The target is a phage tail assembly protein from Neisseriaceae.

Target sequence: MAQNEAQKLQQKIGVTQTIQLVQPIETPNGTVTEVTTRRVLVKDYKQAAELYPNSAALQQIHVMALASGLMPEDFENMAWEDYSKLQTFCIGAN

Starting antibody Fv, numbered sequentially along each chain: VH: QVQLVQSGAEVKKPGASVKVSCKASGYLFLFFYINWVRQAPGQGLEWMGEIDSAYGDTYYDEKFQGRVTMTRDTSISTAYMELSRLRSDDTAVYYCARIPYFNEVYGPYWGQGTTVTVSS VL: DIQMTQSPSFLSASVGDRVTITCRASQSISDKLAWYQQKPEKAPKRLIYKASRLSSGVPSRFSGSGSGTEFTLTISSLQPEDFATYYCQQHYSARLTFGQGTKLEIK

The two are predicted to dock like this:
């Protein structure tokens, strides 16, 4: 039989984690108090390297944006503590 | 501001194909999936499938498997939906939409719709 | 496959009335439910996301509740511009599904 619907979605987007923001951020679409992100994949880094071959910082922001669906400017307004939590899960650094 | 602008109305004969375009602006095209949803006259919304703008991976509803092809051109931030072997019951308005699966505050955004009429 | 069933399919009410539309999922979808309003010849507009959160720019007379399999959209004081068809939509699964719709007439 086919997998249940939750398993199908997990195969589509992978393992995710939801991080509660210590400091909520404001966006044009409203206040964000939590962020859900997936793990970064090797193909995400490959794409980021193709787009930003000379900037590790831009590559990092690109893969975080791909994994979370946040805009790059949302990271600029994020408390370092919250960014670090997202990065730890996204990249698997624990 | 996020916009999804679709190609114009189409009139087709049974057996033909139609390809609808959806040009995105105001957001990073690579970061979001594009969904295709249709609505026959007087009927509800019917999900057809989606494409991952970043990687081109697709997932189609079983009803359309074998007749639908979704593609994108990242250089012009445009997604495409092609439906082949058209029948009269494919007459509908076809929408592209950016519908979030998580972090739902970021969306949704819908195209204006493309009317496709299939008649002999 | 997750089936979404709305009730009622058709509803007639007067300006100022409190209106309730329900949506039932064939299996638990947690809070992964959105409510849409669609007016003739327009694309759907999202009113509610995550079952109960109001989308930006949507009047506060709209509210949503529920989780799991049972969900409710409420309009606390019906206005003339609320004439429309309403859809629930789940995004718990990779395949999105919509309810069949509820046509709301004002009179």
């Amino acid at each position: 039989m086919a997998q249940n619907e939750a398993q199908k979605l997990q195969q589509k987007i992978g393992v995710t984690q939801t991080i509660q923001l210590v400091q909520p951020i404001e966006t044009p679409n409203g206040t964000v108090t939590e962020v859900t992100t997936r793990r970064v994949l090797v193909k995400d880094y490959k794409q980021a390297a193709e787009l930003y071959p000379n900037s590790a910082a831009l590559q990092q922001i690109h893969v975080m944006a791909l994994a979370s669906g946040l805009m790059p400017e949302d990271f600029e307004n994020m408390a370092w503590e919250d960014y670090s939590k997202l990065q730890t899960f996204c990249i698997g650094a624990n | 501001q996020v916009q999804l602008v679709q190609s114009g109305a189409e009139v087709k004969k049974p057996g033909a194909s139609v390809k609808v375009s959806c040009k995105a602006s105001g957001y990073l095209f690579l970061f979001f999936y594009i969904n295709w949803v249709r609505q026959a006259p007087g009927q509800g919304l019917e999900w057809m499938g989606e494409i991952d703008s970043a990687y081109g991976d697709t997932y189609y509803d079983e009803k359309f498997q074998g007749r639908v092809t979704m593609t994108r051109d990242t250089s012009i931030s445009t997604a495409y939906m092609e439906l082949s072997r058209l029948r009269s019951d494919d007459t509908a308005v076809y929408y592209c939409a950016r519908i979030p699966y998580f972090n739902e505050v970021y969306g949704p955004y819908w195209g204006q719709g493309t009317t496709v009429t299939v008649s002999s | 496959d997750i089936q979404m069933t709305q009730s009622p399919s058709f509803l007639s009410a007067s300006v100022g009335d409190r209106v309730t539309i329900t949506c039932r999922a064939s299996q638990s979808i947690s809070d992964k439910l959105a409510w849409y309003q669609q007016k003739p010849e327009k694309a759907p507009k999202r009113l509610i996301y995550k079952a109960s959160r109001l989308s930006s720019g949507v009047p506060s007379r709209f509210s949503g509740s529920g989780s799991g399999t049972e969900f409710t959209l409420t309009i606390s004081s019906l206005q003339p511009e609320d004439f429309a068809t309403y859809y629930c939509q789940q995004h718990y699964s990779a395949r999105l599904t919509f309810g069949q719709g509820t046509k709301l007439e004002i009179k």

All structures and binding effects described here are computed predictions, not laboratory measurements.

## Trial 1

Q: Is the predicted effect of heavy-chain L28D + F102L on affinity enhancing, neutral or detrimental?

A: Enhancing, and this variant becomes the template, the design on which further substitutions are made. In CDR-H1, Leu28 rests against target Pro72, whereas Asp28 only grazes target Met71. In CDR-H3, Phe102 meets target Ile13, Thr36 and Ser68, and the smaller leucine keeps only Thr36. Both positions lose packing, so the contacts do not explain the gain.

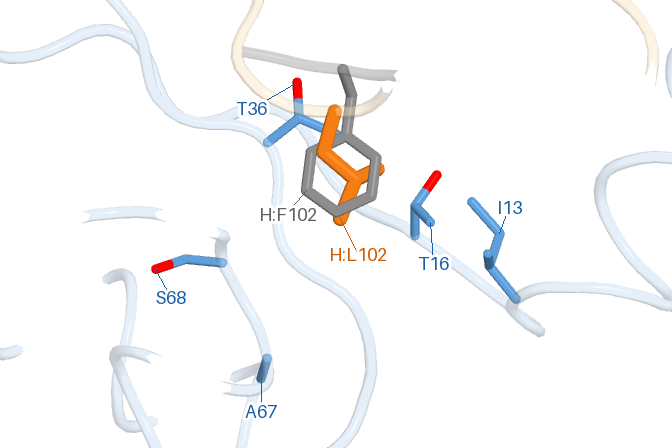
Heavy-chain F102L, with the old side chain gray, the new one orange, and target residues including Ile13, Thr36 and Ser68 blue. The close-ups each come from a single predicted structure, whose polar contacts are dashed; some don't hold up in repeat predictions, and the text doesn't count them.

## Trial 2

Q: Good or bad for predicted binding: heavy-chain Y101W + N103T?

A: Very bad, so the template stays. In CDR-H3, Asn103 hydrogen-bonds to the backbone of target Thr36 and Ser68. Threonine, probably too short to span both, keeps only the Ser68 bond and also loses contact with target Val35. Trp101 retains the tyrosine's contact with target Ile13 but not Lys12, so either substitution may contribute.

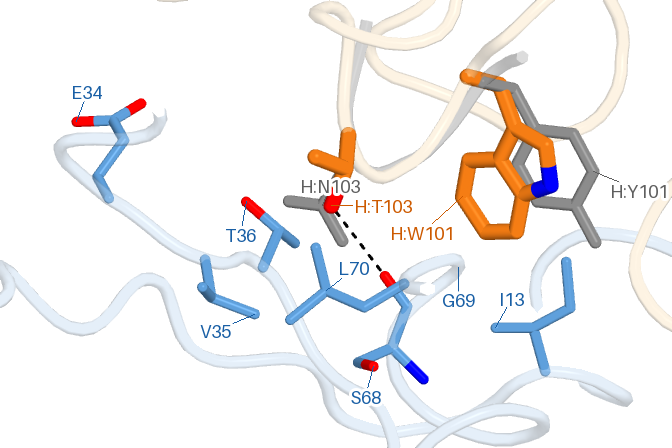
Heavy-chain Y101W + N103T near target Ile13, Val35, Thr36 and Ser68.

## Trial 3

Q: Should I prioritize heavy-chain Y33D + Y55L when choosing which binders to make?

A: No, keep the template; predicted binding falls sharply. Tyr33 in CDR-H1 lies against target Lys12 in the starting design, while Tyr55 in CDR-H2 leans on target Lys43 and hydrogen-bonds to Asp44. The variant cannot be placed reliably on the target. Losing two rings and the Tyr55 hydroxyl is a plausible cause.

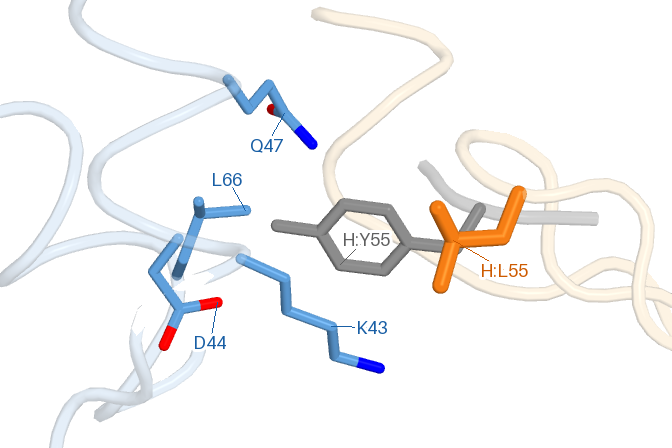
Heavy-chain Y55L beside target Lys43, Asp44 and Gln47.

## Trial 4

Q: Does heavy-chain Y106F + light-chain H91F cost us anything in binding?

A: Yes, much of the predicted binding is lost, and the template stands. Tyr106 in CDR-H3 contacts target Leu70 and Met71 and hydrogen-bonds to Asp74, while light-chain His91 has no consistent target partner. Phenylalanine lacks the hydroxyl that suits a carboxylate, which may explain the loss. However, the variant has no dependable modelled arrangement, and H91F could act indirectly.

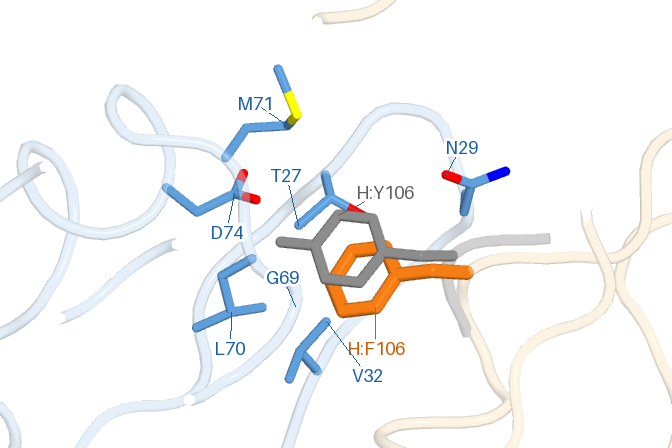
Heavy-chain Y106F with target Leu70, Met71 and Asp74.

## Trial 5

Q: Does the heavy-chain D28L + Y106N variant enhance binding?

A: No, it greatly reduces predicted binding and is set aside. Position 28 regains its original leucine in place of an aspartate that only brushes target Met71. Asn106 is probably too small to cover target Leu70 and Met71 and reach Asp74 as tyrosine does, though the variant's placement is too uncertain to check.

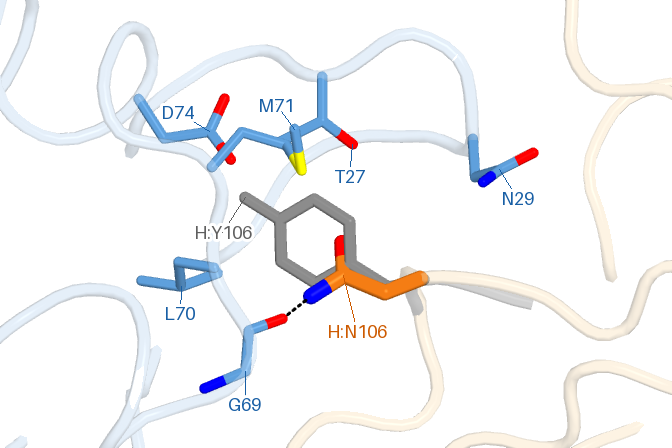
Heavy-chain Y106N near target Leu70, Met71 and Asp74.

## Trial 6

Q: How does heavy-chain F31Y + P100N classify for computed affinity: enhancing, neutral or detrimental?

A: Enhancing, and both substitutions enter the template. Tyr31 in CDR-H1 preserves the ring's packing against target His62, Ala65, Leu66 and Pro72, and adds a hydrogen bond to His62. In CDR-H3, Pro100 has no lasting target contact, whereas Asn100 bonds to the backbone of target Gly69. Adding polar bonds while keeping the ring probably helps, although the two contributions cannot be separated.

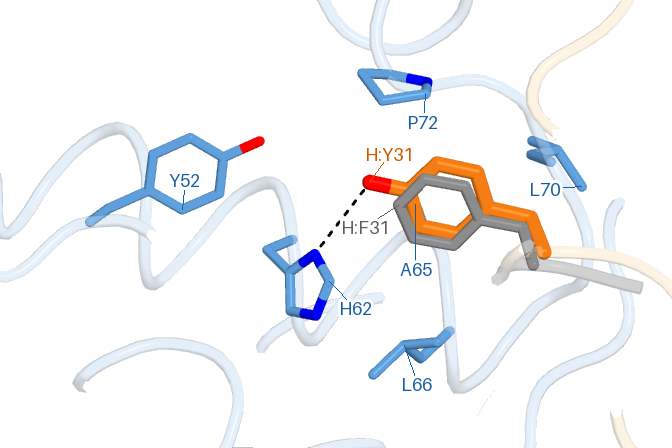
Heavy-chain F31Y among target His62, Ala65, Leu66 and Pro72.

## Trial 7

Q: Is heavy-chain Y55D + light-chain A94Y good or bad for binding?

A: Very bad in the prediction, so neither is kept. Heavy-chain Asp55 forms a salt bridge with target Lys43 but gives up the tyrosine's packing on Lys43, Asp44 and Gln47 and its bond to Asp44. In CDR-L3, Tyr94 adds contact with target Leu9 but loses the alanine's backbone hydrogen bond to target Lys12. The new contacts apparently fail to repay these losses.

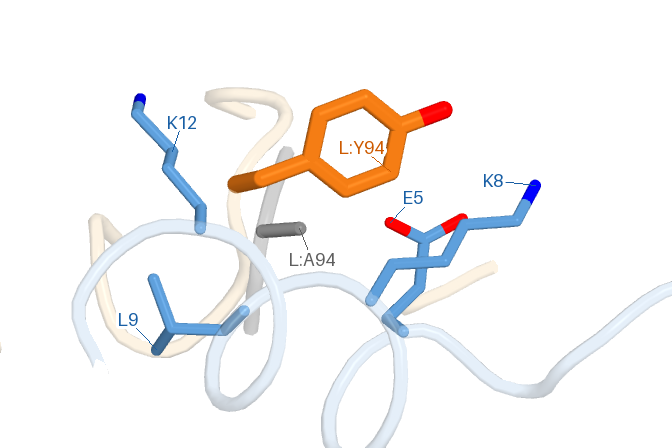
Light-chain A94Y beside target Lys8, Leu9 and Lys12.

## Trial 8

Q: Does heavy-chain D28V + Y101D deserve priority among binders to make?

A: Not particularly; predicted binding is about the same, and the template stays. Val28 touches target Met71 as the aspartate does, while removing a negative charge near target Glu73. Position 101 only skims target Lys12 as either tyrosine or aspartate. Both positions seem tolerant, unless opposing effects cancel.

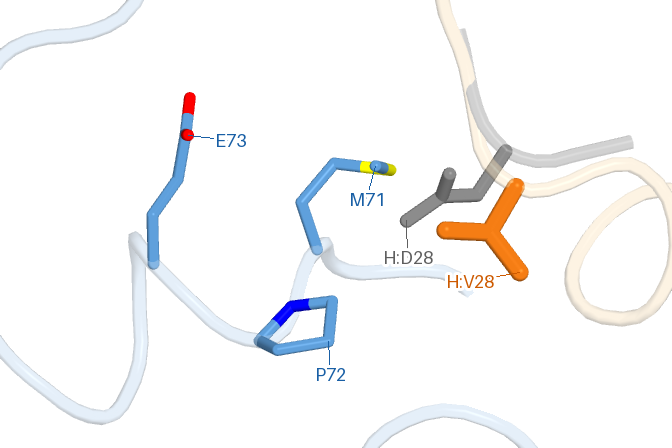
Heavy-chain D28V with target Met71, Pro72 and Glu73.

## Trial 9

Q: Is there any binding cost to heavy-chain L102S + N103W?

A: Yes, a large predicted one, and the template is retained. Ser102 scarcely reaches target Thr36 and Ser68, both of which the leucine contacts in this template. Trp103 finds no stable partner, forfeiting the asparagine's two bonds to the target backbone, and the antibody shifts position. The indole may be too bulky for a site that suits a small amide.

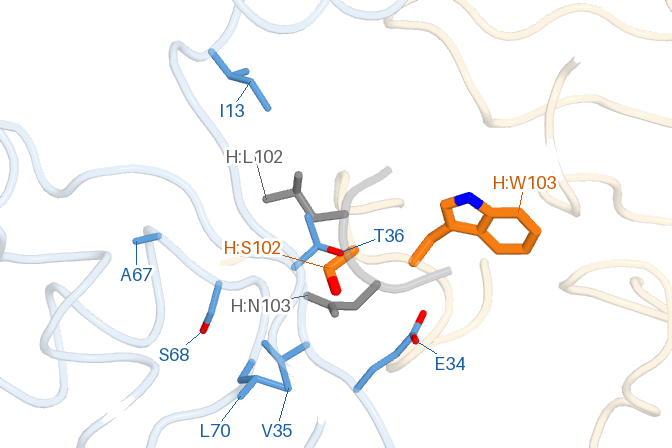
Heavy-chain L102S + N103W near target Val35, Thr36, Ser68 and Leu70.

## Trial 10

Q: Does heavy-chain D52Y + light-chain H91D enhance binding to the target?

A: Yes, it enhances predicted binding and becomes the template. Asp52 in CDR-H2 makes no regular target contact, but the longer tyrosine hydrogen-bonds to the backbone of target Leu66. Light-chain Asp91 just brushes target Leu9, and heavy-chain Tyr109 gains packing against target Asn29. The new bond is a plausible reason, though neither substitution is tested alone.

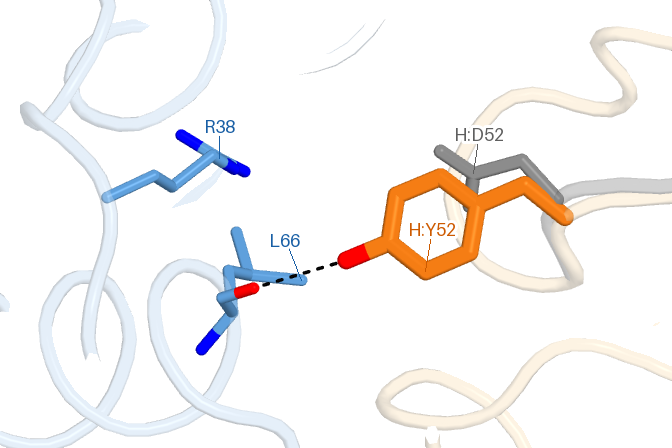
Heavy-chain D52Y beside target Arg38 and Leu66.

## Trial 11

Q: Enhancing, neutral or detrimental: what is the expected effect of heavy-chain Y55A + L102W on affinity?

A: Strongly detrimental, leaving the template unchanged. Alanine cannot reproduce the packing and hydrogen bonds of Tyr55 around target Lys43, Asp44 and Gln47. Tryptophan may also crowd target Thr36 and Ser68, although the starting phenylalanine fits there. No trustworthy arrangement emerges to distinguish these explanations.

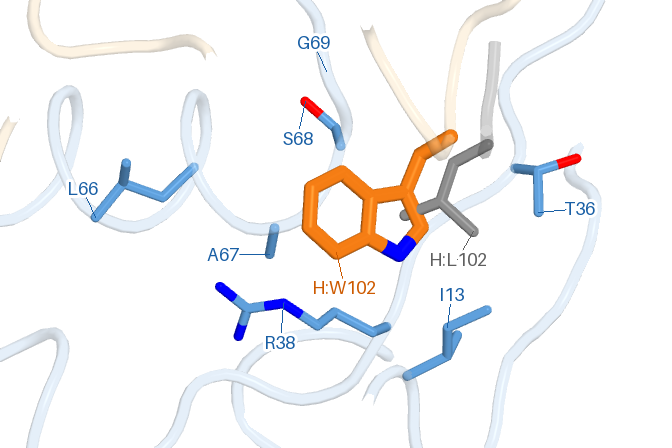
Heavy-chain L102W with target Ile13, Thr36 and Ser68.

## Trial 12

Q: Good or bad for computed binding: heavy-chain Y55K + light-chain R95D?

A: Very bad, and both are dropped. Heavy-chain Lys55 replaces a ring lying against target Lys43 with a like charge. Light-chain Arg95 only grazes target Glu5, but aspartate there could also bring like charges together. Repulsion remains a guess, because the variant has no reliable placement.

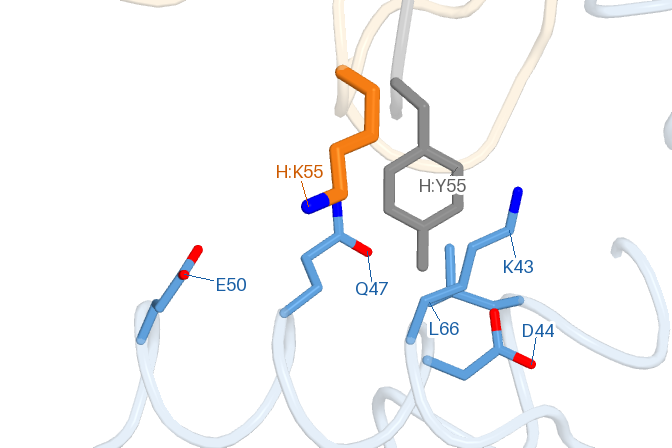
Heavy-chain Y55K near target Lys43, Asp44 and Gln47.

## Trial 13

Q: Should I favor heavy-chain L30I + N100R when picking binders to make?

A: No, stay with the template; predicted binding falls. Position 30 remains in marginal contact with target Leu51, His62 and Leu66. Arg100 keeps the bond to target Gly69 and adds packing there, but heavy-chain Tyr52 loses its bond to target Leu66, and heavy-chain Leu102 and Asn103 each lose some packing. The long arginine may unsettle its neighbors.

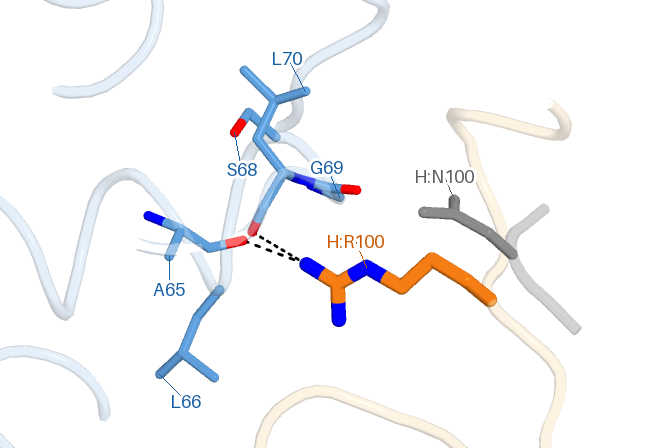
Heavy-chain N100R beside target Leu66, Ser68, Gly69 and Leu70.

## Trial 14

Q: Do we give up any binding with heavy-chain Y52E + N103Y?

A: Yes, the predicted loss is large, so the template holds. Both replaced residues bond to the target backbone, Tyr52 at Leu66 and Asn103 at Thr36 and Ser68. A glutamate side chain cannot donate to a backbone carbonyl, and tyrosine is unlikely to mimic a compact amide. The variant's own contacts are too uncertain to describe.

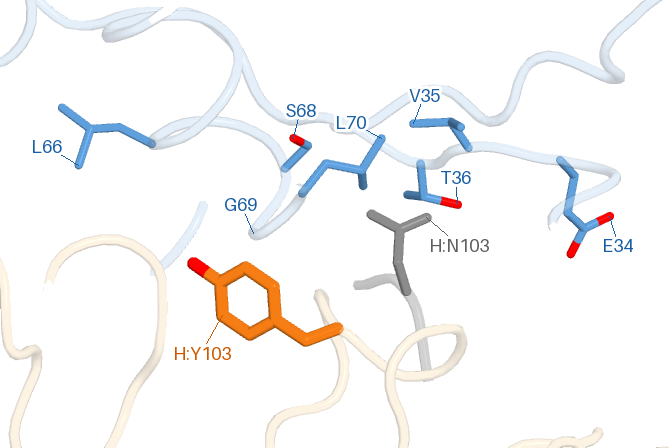
Heavy-chain N103Y, overlaid on the template's bound arrangement, with target Val35, Thr36, Ser68 and Leu70.

## Trial 15

Q: Is binding enhanced in the heavy-chain N100R + N103Q variant?

A: No, predicted binding drops steeply, and neither is adopted. Arg100 still bonds to target Gly69, and Gln103 keeps both backbone bonds, but its packing moves from target Thr36 and Leu70 to Gly69. Heavy-chain Tyr106 also loses packing against target Val32 and Asp74. The longer side chains seem to preserve hydrogen bonds at the expense of the surrounding fit.

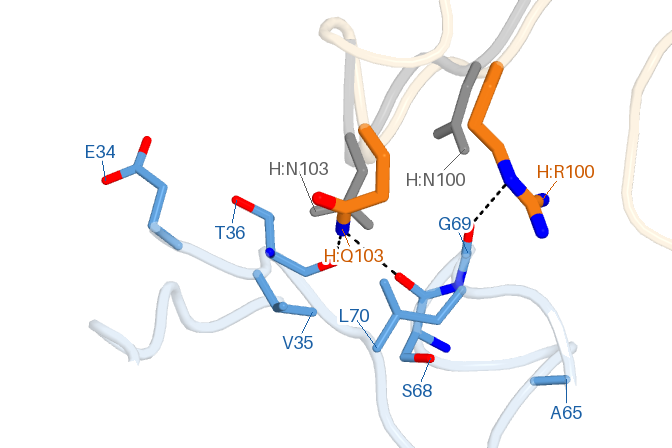
Heavy-chain N100R + N103Q among target Thr36, Ser68, Gly69 and Leu70.

## Trial 16

Q: Is heavy-chain Y59F + light-chain S93K enhancing, neutral or detrimental for modelled affinity?

A: Detrimental, so the template remains. Heavy-chain Phe59 trades the tyrosine's faint contact with target Lys8 for packing against Lys12. Light-chain Ser93 sits against target Glu5, but lysine makes no persistent contact despite its complementary charge, and light-chain Ala94 loses touch with target Leu9. A small residue may fit better beside this helix.

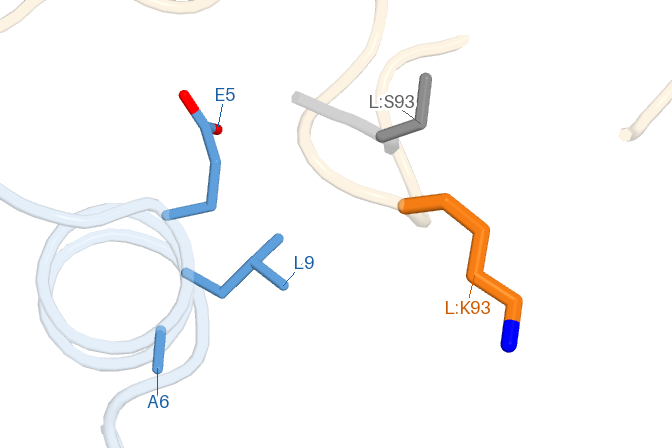
Light-chain S93K near target Glu5, Ala6 and Leu9.

## The final design

The best design comes from trial 10 and carries heavy-chain L28D + F31Y + D52Y + P100N + F102L with light-chain H91D. It is predicted to bind far better than the start, with moderate confidence in the modelled interface.

Final sequence: VH: QVQLVQSGAEVKKPGASVKVSCKASGYDFLYFYINWVRQAPGQGLEWMGEIYSAYGDTYYDEKFQGRVTMTRDTSISTAYMELSRLRSDDTAVYYCARINYLNEVYGPYWGQGTTVTVSS VL: DIQMTQSPSFLSASVGDRVTITCRASQSISDKLAWYQQKPEKAPKRLIYKASRLSSGVPSRFSGSGSGTEFTLTISSLQPEDFATYYCQQDYSARLTFGQGTKLEIK

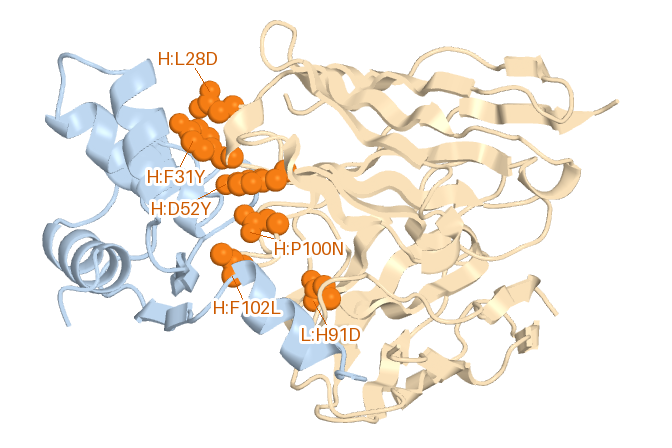
The final complex, with the target pale blue, the binder pale orange, and side chains that differ from the start as orange spheres.

## What the target wants

The predictions favor side chains that hydrogen-bond to the target's backbone: heavy-chain Asn103 to target Thr36 and Ser68, Asn100 to target Gly69, and Tyr52 to target Leu66. They also favor tyrosines that both pack and bond: heavy-chain Tyr31 at target His62, Tyr55 at target Lys43 and Asp44, and Tyr106 at target Leu70 and Asp74.

Salt bridges complete the modelled interface, joining heavy-chain Glu50 to target Lys12, heavy-chain Asp57 to target Lys43, and light-chain Lys50 and Arg53 to target Glu34, though no trial changes these residues. Leucine suits heavy-chain position 102, small residues suit light-chain positions 93 and 94, and heavy-chain positions 28 and 101 appear more permissive.

The predictions argue against replacing heavy-chain Tyr55, Asn103 or Tyr106, even with close relatives where tried, and against arginine at heavy-chain position 100. Because every trial pairs two substitutions, these preferences are inferences, firmest where several different replacements fare poorly.